Reshaping a nanobody against a bacterial nucleotidyltransferase domain

The nanobody covered a mixed surface on its target, a bacterial nucleotidyltransferase domain-containing protein: a helix bearing phenylalanines and alanines, a neighbouring strand, and a cluster of aspartates. Nothing was measured in a lab; every structure and outcome here was computed.

Target sequence: MRPYIEAYRRRIRGARVSRRQRAELARELALGCAQKLADEFGATRVYLCGSLAEGRFRLTSDIDLAVEGLAPEKFFKASAAIARFARDFDVDLIPFETYKYQAEILEKGQILYECNREQSVAPAQCCPKKRAGEVE

Starting nanobody: QVQLQESGGGLVQAGGSLRLSCAASGTDFGSRPMGWYRQAPGKQREWVAGIPPNGYTEYADFVKGRFTISRDNAKNTVFLQMNSLKPEDTAVYYCNRAKSPYVVRSGPWGKGTQVTVSS

Here is the predicted structure of the unmutated complex.
Amino acid sequence: MRPYIEAYRRRIRGARVSRRQRAELARELALGCAQKLADEFGATRVYLCGSLAEGRFRLTSDIDLAVEGLAPEKFFKASAAIARFARDFDVDLIPFETYKYQAEILEKGQILYECNREQSVAPAQCCPKKRAGEVE
Amino acid sequence: QVQLQESGGGLVQAGGSLRLSCAASGTDFGSRPMGWYRQAPGKQREWVAGIPPNGYTEYADFVKGRFTISRDNAKNTVFLQMNSLKPEDTAVYYCNRAKSPYVVRSGPWGKGTQVTVSS
């Protein structure tokens, strides 16, 4: 029994060390975090940024998100909610409106969620981004 | 790469005050939510206070009312003003990017600054 348990634990650890597989899971969780920020906290746009967006994600890397439309007083509640959702990863949340390097996010980041509020008066017409490469 | 340097700790009598400083480099500090954390010997690291760049400070229940977190974005510096210090506040204090009141990052961490409060 004990040798079997150790072999099983080694297989699980080995299966979890692929940088590519971890990055793919991180992207799926980032999409879920973006949807949660929109649905529960009123976010109007969410960007993926940092090493995941730039294709240099490492096993210890954070998921970096920038958010528009998040009320300042909701920041730590929103951060807690997405941290519980993406429990296997550290998630950093940046208020986009105050970010000094917005241009880098616009150049190197990816939109995960966007509400076209200026073209619509109804929130139901906001369209989350579902995959990388979708036209905004 | 973020680098964090805490300072301002020391030995103080109960009821005294200290002001901690945290200098950050290698990132856009002024747009990042920041926090203070502490770790006493044999204890887990715990959140003390948080300050978003544009928002409302929050404090752990055990320190609310005695400590004040602030920031100077032009100098990439976060402060923790600690008043009415108690012996149970004895710990190494760290700064880092903040997530939420109950989530402690796995890293990276600075060396911290020792605060020792004597009876």
């Amino acid at each position: 029994m004990r040798p079997y348990i150790e072999a099983y634990r080694r297989r699980i650890r080995g299966a979890r060390v692929s940088r590519r597989q971890r990055a793919e899971l991180a992207r799926e969780l980032a999409l879920g975090c973006a949807q949660k920020l929109a649905d529960e906290f009123g976010a109007t746009r969410v960007y993926l940024c940092g090493s995941l967006a730039e294709g240099r994600f490492r096993l210890t890397s954070d998921i970096d998100l920038a958010v528009e439309g998040l009320a300042p007083e909701k920041f730590f509640k929103a951060s807690a909610a997405i941290a519980r959702f993406a429990r296997d990863f550290d998630v950093d949340l940046i208020p986009f409106e105050t970010y000094k390097y917005q241009a880098e996010i616009l150049e190197k980041g990816q939109i995960l969620y966007e509400c076209n509020r200026e073209q619509s008066v109804a929130p139901a017409q906001c369209c989350p981004k579902k995959r990388a490469g979708e036209v905004e | 790469q973020v680098q964090l340097q805490e300072s301002g700790g020391g030995l103080v009598q109960a009821g005294g005050s200290l002001r901690l400083s945290c200098a950050a480099s290698g990132t856009d500090f002024g747009s990042r939510p920041m926090g203070w954390y502490r770790q006493a010997p044999g204890k887990q690291r715990e959140w003390v206070a948080g300050i978003p760049p544009n928002g409302y400070t929050e404090y752990a229940d055990f320190v609310k009312g005695r400590f004040t977190i602030s920031r100077d974005n032009a100098k990439n510096t976060v402060f923790l003003q600690m008043n009415s210090l108690k012996p149970e506040d004895t710990a190494v204090y760290y700064c880092n990017r903040a997530k939420s009141p109950y989530v402690v990052r796995s890293g990276p961490w600075g060396k911290g600054t020792q605060v020792t409060v004597s009876s």

Residues are numbered sequentially along each chain, not by an antibody scheme. At the start, the binder's CDR1 loop lay against target residues T98 to Y101, CDR2 covered the target's F75 and F76, and CDR3 reached from that helix to the target's D62, D90 and D92. Each variant was made from the best design so far, the parent, and compared with it.

The swap S31Y, in CDR1, was predicted to leave binding about the same. Serine had hydrogen-bonded to the target backbone at T98 and K100, whereas tyrosine simply rested against that stretch. Packing may have made up for the lost bonds, and the parent kept S31.

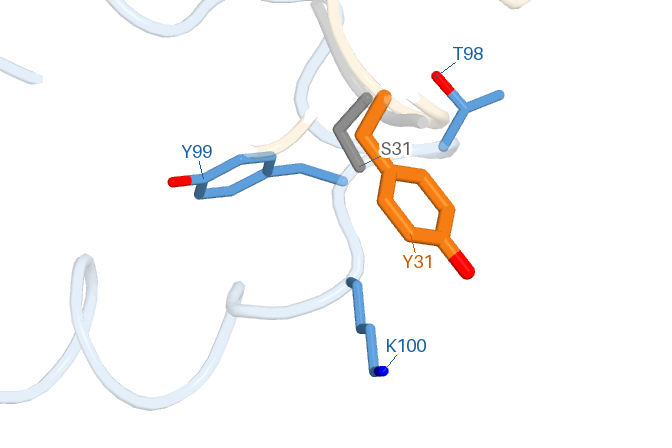
S31Y beside target T98, Y99 and K100, with the old side chain gray, the new one orange and target residues blue. Throughout, dashed lines are the polar contacts of just the one model drawn; only those that persist from model to model count as bonds in the text.

R97F, in CDR3, was predicted to impair binding and was dropped. Arginine had formed salt bridges with the target's D62 and D92, which an uncharged ring cannot do. The variant could not be placed reliably, so the cause remained uncertain.

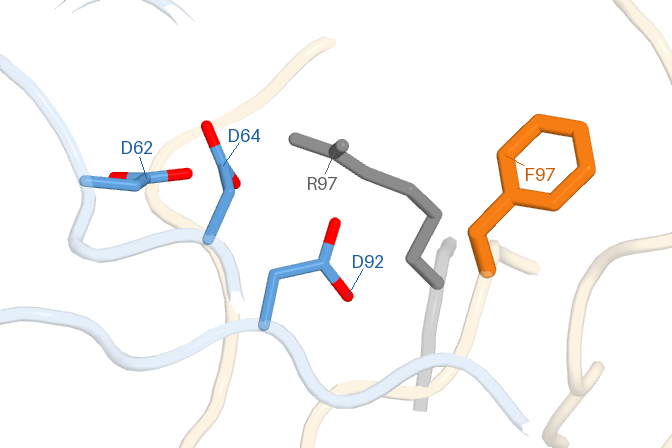
R97F near target D62, D64 and D92.

With R32K in CDR1 and G50R in CDR2, computed binding went down. The binder's R32 had paired with target D92 and leaned on I94, while its G50 only grazed target F76. No trustworthy pose emerged to show which swap mattered, and neither was kept.

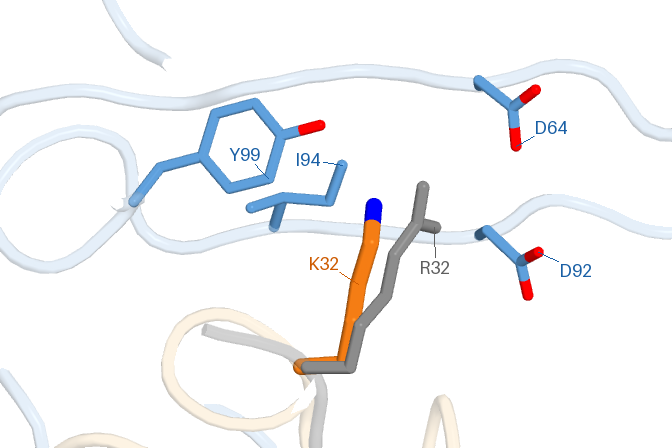
R32K, overlaid on the parent's pose, near target D64, D92, I94 and Y99.

The CDR3 pair R97W and V103Y was predicted to be harmless, though no better than the parent, which stayed. Tryptophan gave up the salt bridges to target D62 and D92 and found no stable partner. Tyrosine traded valine's contact with target A83 for a hydrogen bond to D90, while the binder's S106 lost its own bond to that aspartate. R97 therefore seemed replaceable, at least alongside V103Y.

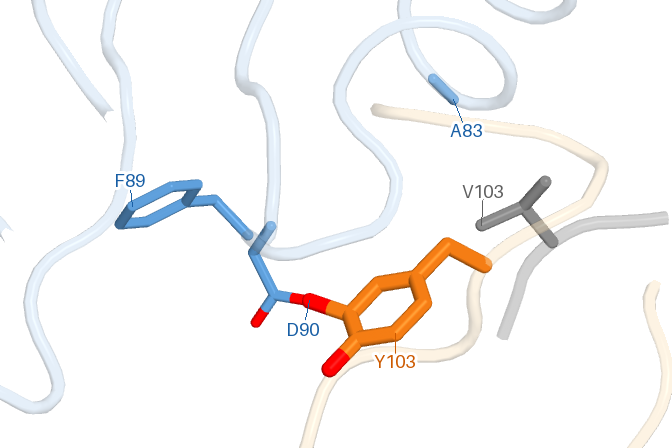
V103Y near target A83, F89 and D90.

S106T, in CDR3, made little difference to computed binding and was not adopted. Serine had hydrogen-bonded to target D90. Threonine also carries a hydroxyl, but its modelled placement was too uncertain to tell whether the bond survived.

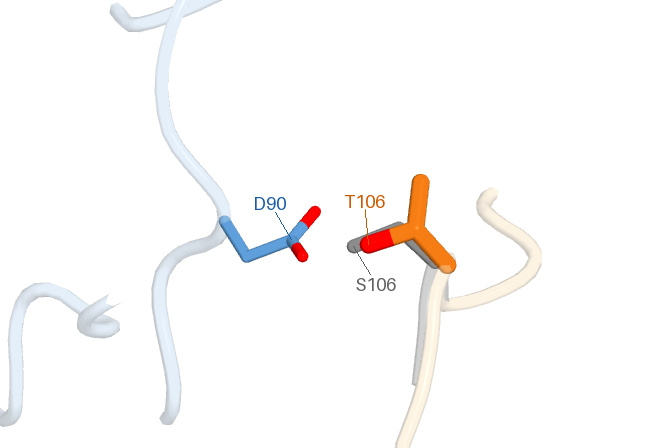
S106T, overlaid on the parent's pose, beside target D90.

P52L, in CDR2, was predicted to improve binding greatly. Proline had sat against the target's F75 and F76; leucine held both and also reached P72. The longer, flexible side chain probably filled this hydrophobic patch better. CDR3 contacts shifted too, with the binder's K99 gaining a salt bridge to target D62 as its R105 lost one. This variant became the parent.

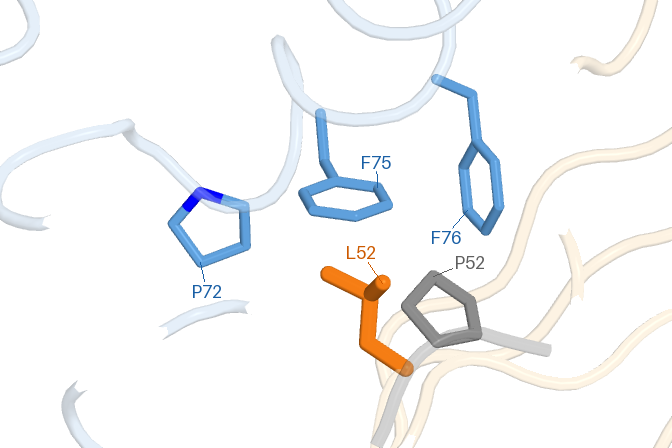
P52L against target P72, F75 and F76.

Combining D28Y in CDR1 with L52F in CDR2 sent computed binding sharply down. Phenylalanine kept target P72 and F75 but touched P95 instead of F76, which also lost its contact with the binder's P101. Tyrosine held target K100 but let go of Y101. The rigid ring at 52 may have fitted poorly, although either swap could have contributed. Both were discarded.

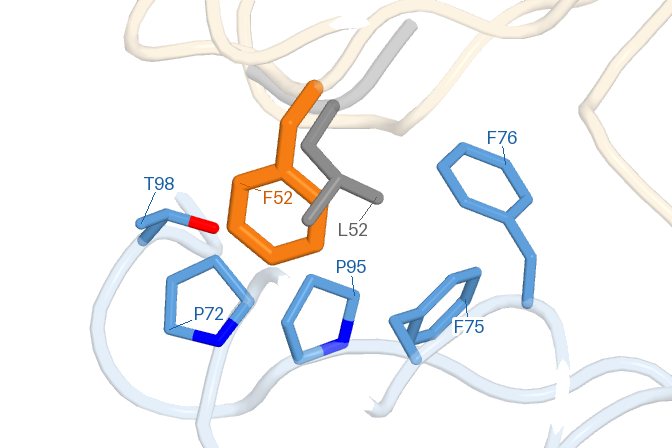
L52F among target P72, F75, F76, P95 and T98.

A variant carrying D28S in CDR1 with Y102F and R105L in CDR3 was predicted to bind more weakly and was set aside. Leucine hardly reached target D90, where arginine had made a salt bridge. Serine lost touch with target K100, while phenylalanine kept target A80 and added R84. Removing a positive charge beside the aspartates was one plausible cost.

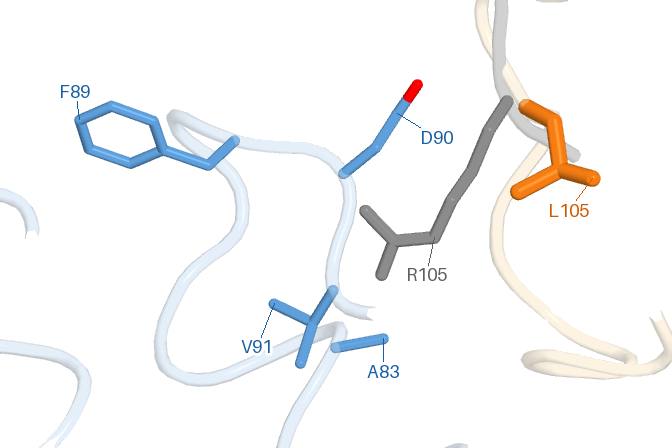
R105L near target A83, F89, D90 and V91.

P33S, I51F and S106T, one in each CDR, were together predicted to be very harmful. The binder's P33 had nestled against target F75 and P95, but serine only brushed F75. The new F51 made no lasting target contact, and T106 preserved the hydrogen bond to target D90. Lost proline packing, or crowding within the nanobody at 51, might explain the fall. The parent was unchanged.

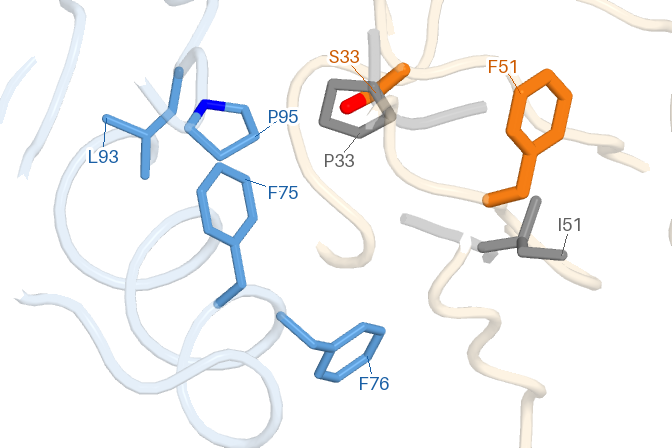
P33S and I51F near target F75, F76, L93 and P95.

L52F, paired with A98V in CDR3, was predicted to impair binding severely, and neither was retained. Phenylalanine again exchanged target F76 for P95, while valine pressed more closely on F76 than alanine had. The repeated pattern pointed toward the ring at 52, without isolating it.

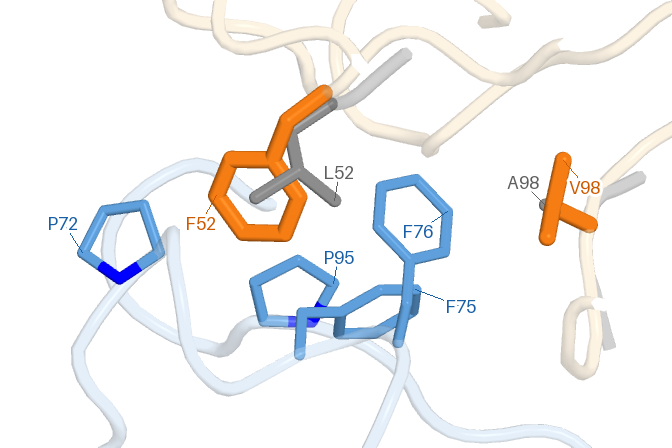
L52F and A98V near target P72, F75, F76 and P95.

When K99N and S106R were made in CDR3, computed binding went up. Asparagine gave up lysine's salt bridge to target D62 but kept the backbone hydrogen bond to S79. Where serine had offered target D90 a hydrogen bond, arginine formed a salt bridge, bonded to it through its own backbone, and reached the target backbone at R87 and F89. A long, positive side chain seemed well suited to this acidic loop, though the swaps were only tested together. Both entered the parent.

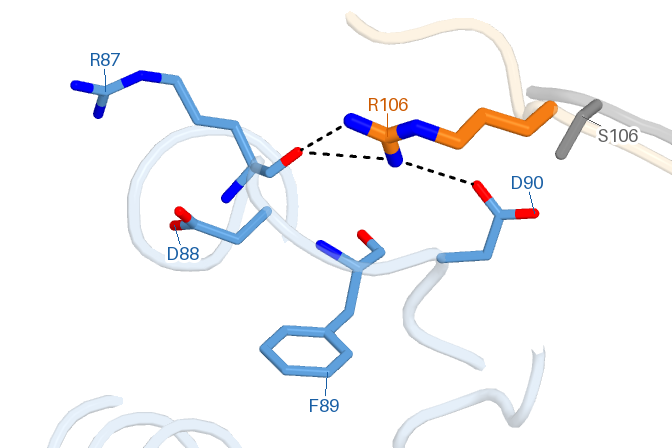
S106R beside target R87, D88, F89 and D90.

The CDR3 swaps A98D, S100G and P101Y were jointly predicted to be helpful. Proline had touched target A80; tyrosine instead lay against F76, and its backbone hydrogen-bonded to the target's F76 backbone and to R84. The new aspartate also settled against target F76, while glycine only skimmed the helix. The binder's N99 gained hydrogen bonds to target D92 and the V91 backbone. Adding glycine and removing proline may have let the loop reseat itself, and all three swaps were carried forward.

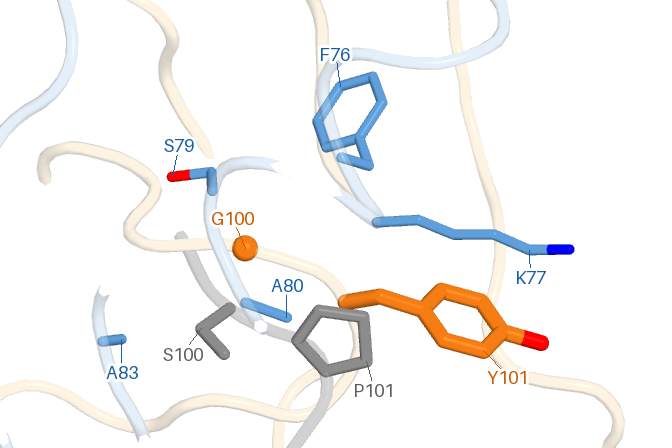
P101Y and S100G along target F76, K77, S79, A80 and A83.

With D28N, Y56F and G107S, spread across the three CDRs, the nanobody was predicted to bind more weakly. The contacts did not explain why. Asparagine still touched target Y101, phenylalanine still covered target P72, E73 and F76, and serine added a backbone hydrogen bond to target D90. None was kept.

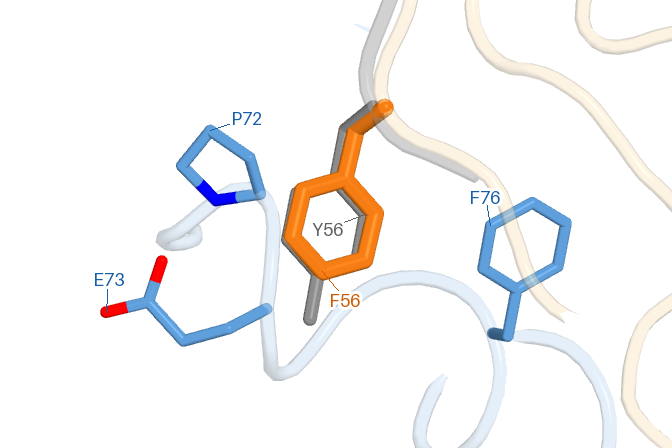
Y56F against target P72, E73 and F76.

Y101R and V103P, in CDR3, lowered computed binding and were left behind. Arginine lost the tyrosine's packing and backbone bonds, making only glancing contact with target F76 and A80. Proline touched target A83 and R84, where valine had touched A80 and A83, and the binder's N99 lost its bond to target D92. The loop had probably loosened against the helix.

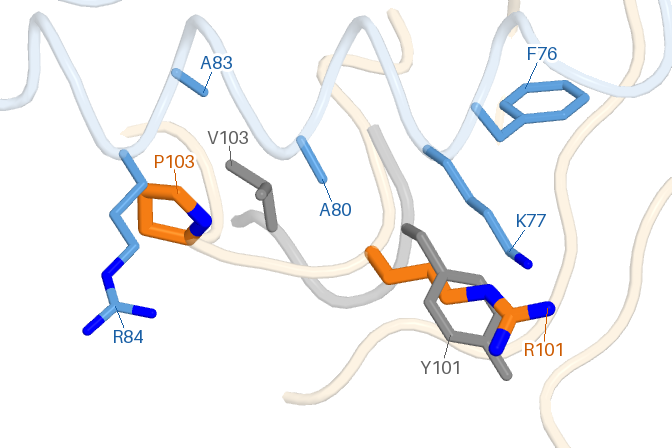
V103P and Y101R along target F76, K77, A80, A83 and R84.

D28E in CDR1, together with N99W and R105Q in CDR3, was predicted to be harmful. Tryptophan kept the backbone bond to target S79 but lost asparagine's bonds to V91 and D92. Glutamine bonded to the target's V91 backbone but could not replace arginine's salt bridges with D62, D90 and D92. These losses apparently outweighed glutamate's added contact with target K100 and a restored salt bridge from binder R32 to target D92. The parent stood.

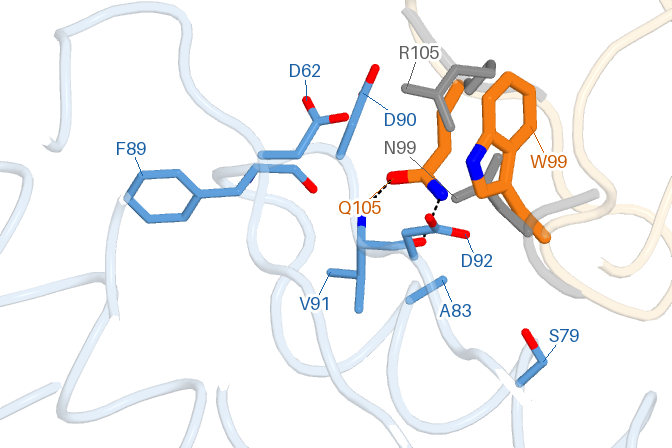
N99W and R105Q near target D62, S79, D90, V91 and D92.

P33A, L52N and V103N, again one per CDR, were predicted to weaken binding greatly and were not taken up. Alanine lost target P95, and N103 lost target A80. N52 hydrogen-bonded to the target's P72 backbone but placed a polar amide against F75 and F76. The binder's N99 also shifted from target S79 and D92 to D90. Thinner hydrophobic packing was a likely cause, though no single swap could be blamed.

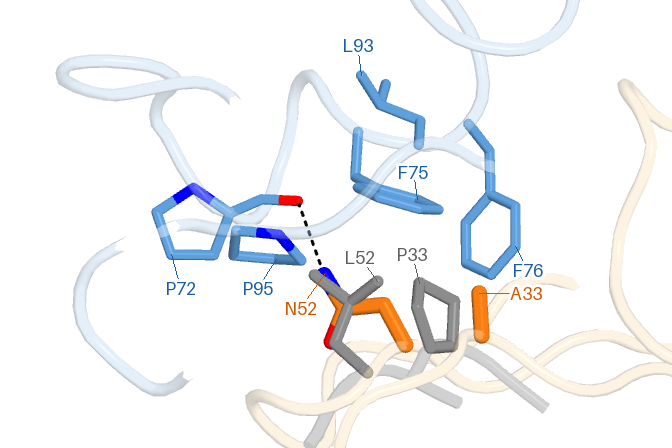
L52N and P33A near target P72, F75, F76, L93 and P95.

The best design overall carried P52L, A98D, K99N, S100G, P101Y and S106R. It was predicted to bind far more tightly than the starting nanobody, with a confidently modelled interface.

Final nanobody: QVQLQESGGGLVQAGGSLRLSCAASGTDFGSRPMGWYRQAPGKQREWVAGILPNGYTEYADFVKGRFTISRDNAKNTVFLQMNSLKPEDTAVYYCNRDNGYYVVRRGPWGKGTQVTVSS

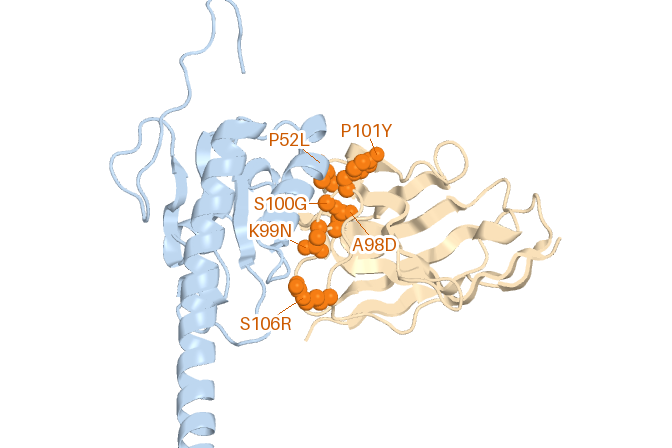
The final complex, with the target pale blue, the binder pale orange and side chains that differ from the start as orange spheres.

Against this target, the predictions favored hydrophobic cover for P72, F75, F76 and P95. Leucine at binder position 52 was the only gain traced to a single swap, and it worked alongside proline at 33 and tyrosines at 56 and 101, with glycine at 100 possibly helping CDR3 settle. For the target's D62, D90 and D92, the favored design offered arginines at binder positions 97, 105 and 106 and a compact hydrogen-bonding asparagine at 99, though the evidence for R97 was mixed. The predictions disfavored variants that put phenylalanine or asparagine at binder position 52, shrank P33, removed the charge at 105 or replaced the ring at 101, bearing in mind that each of those changes came with other swaps.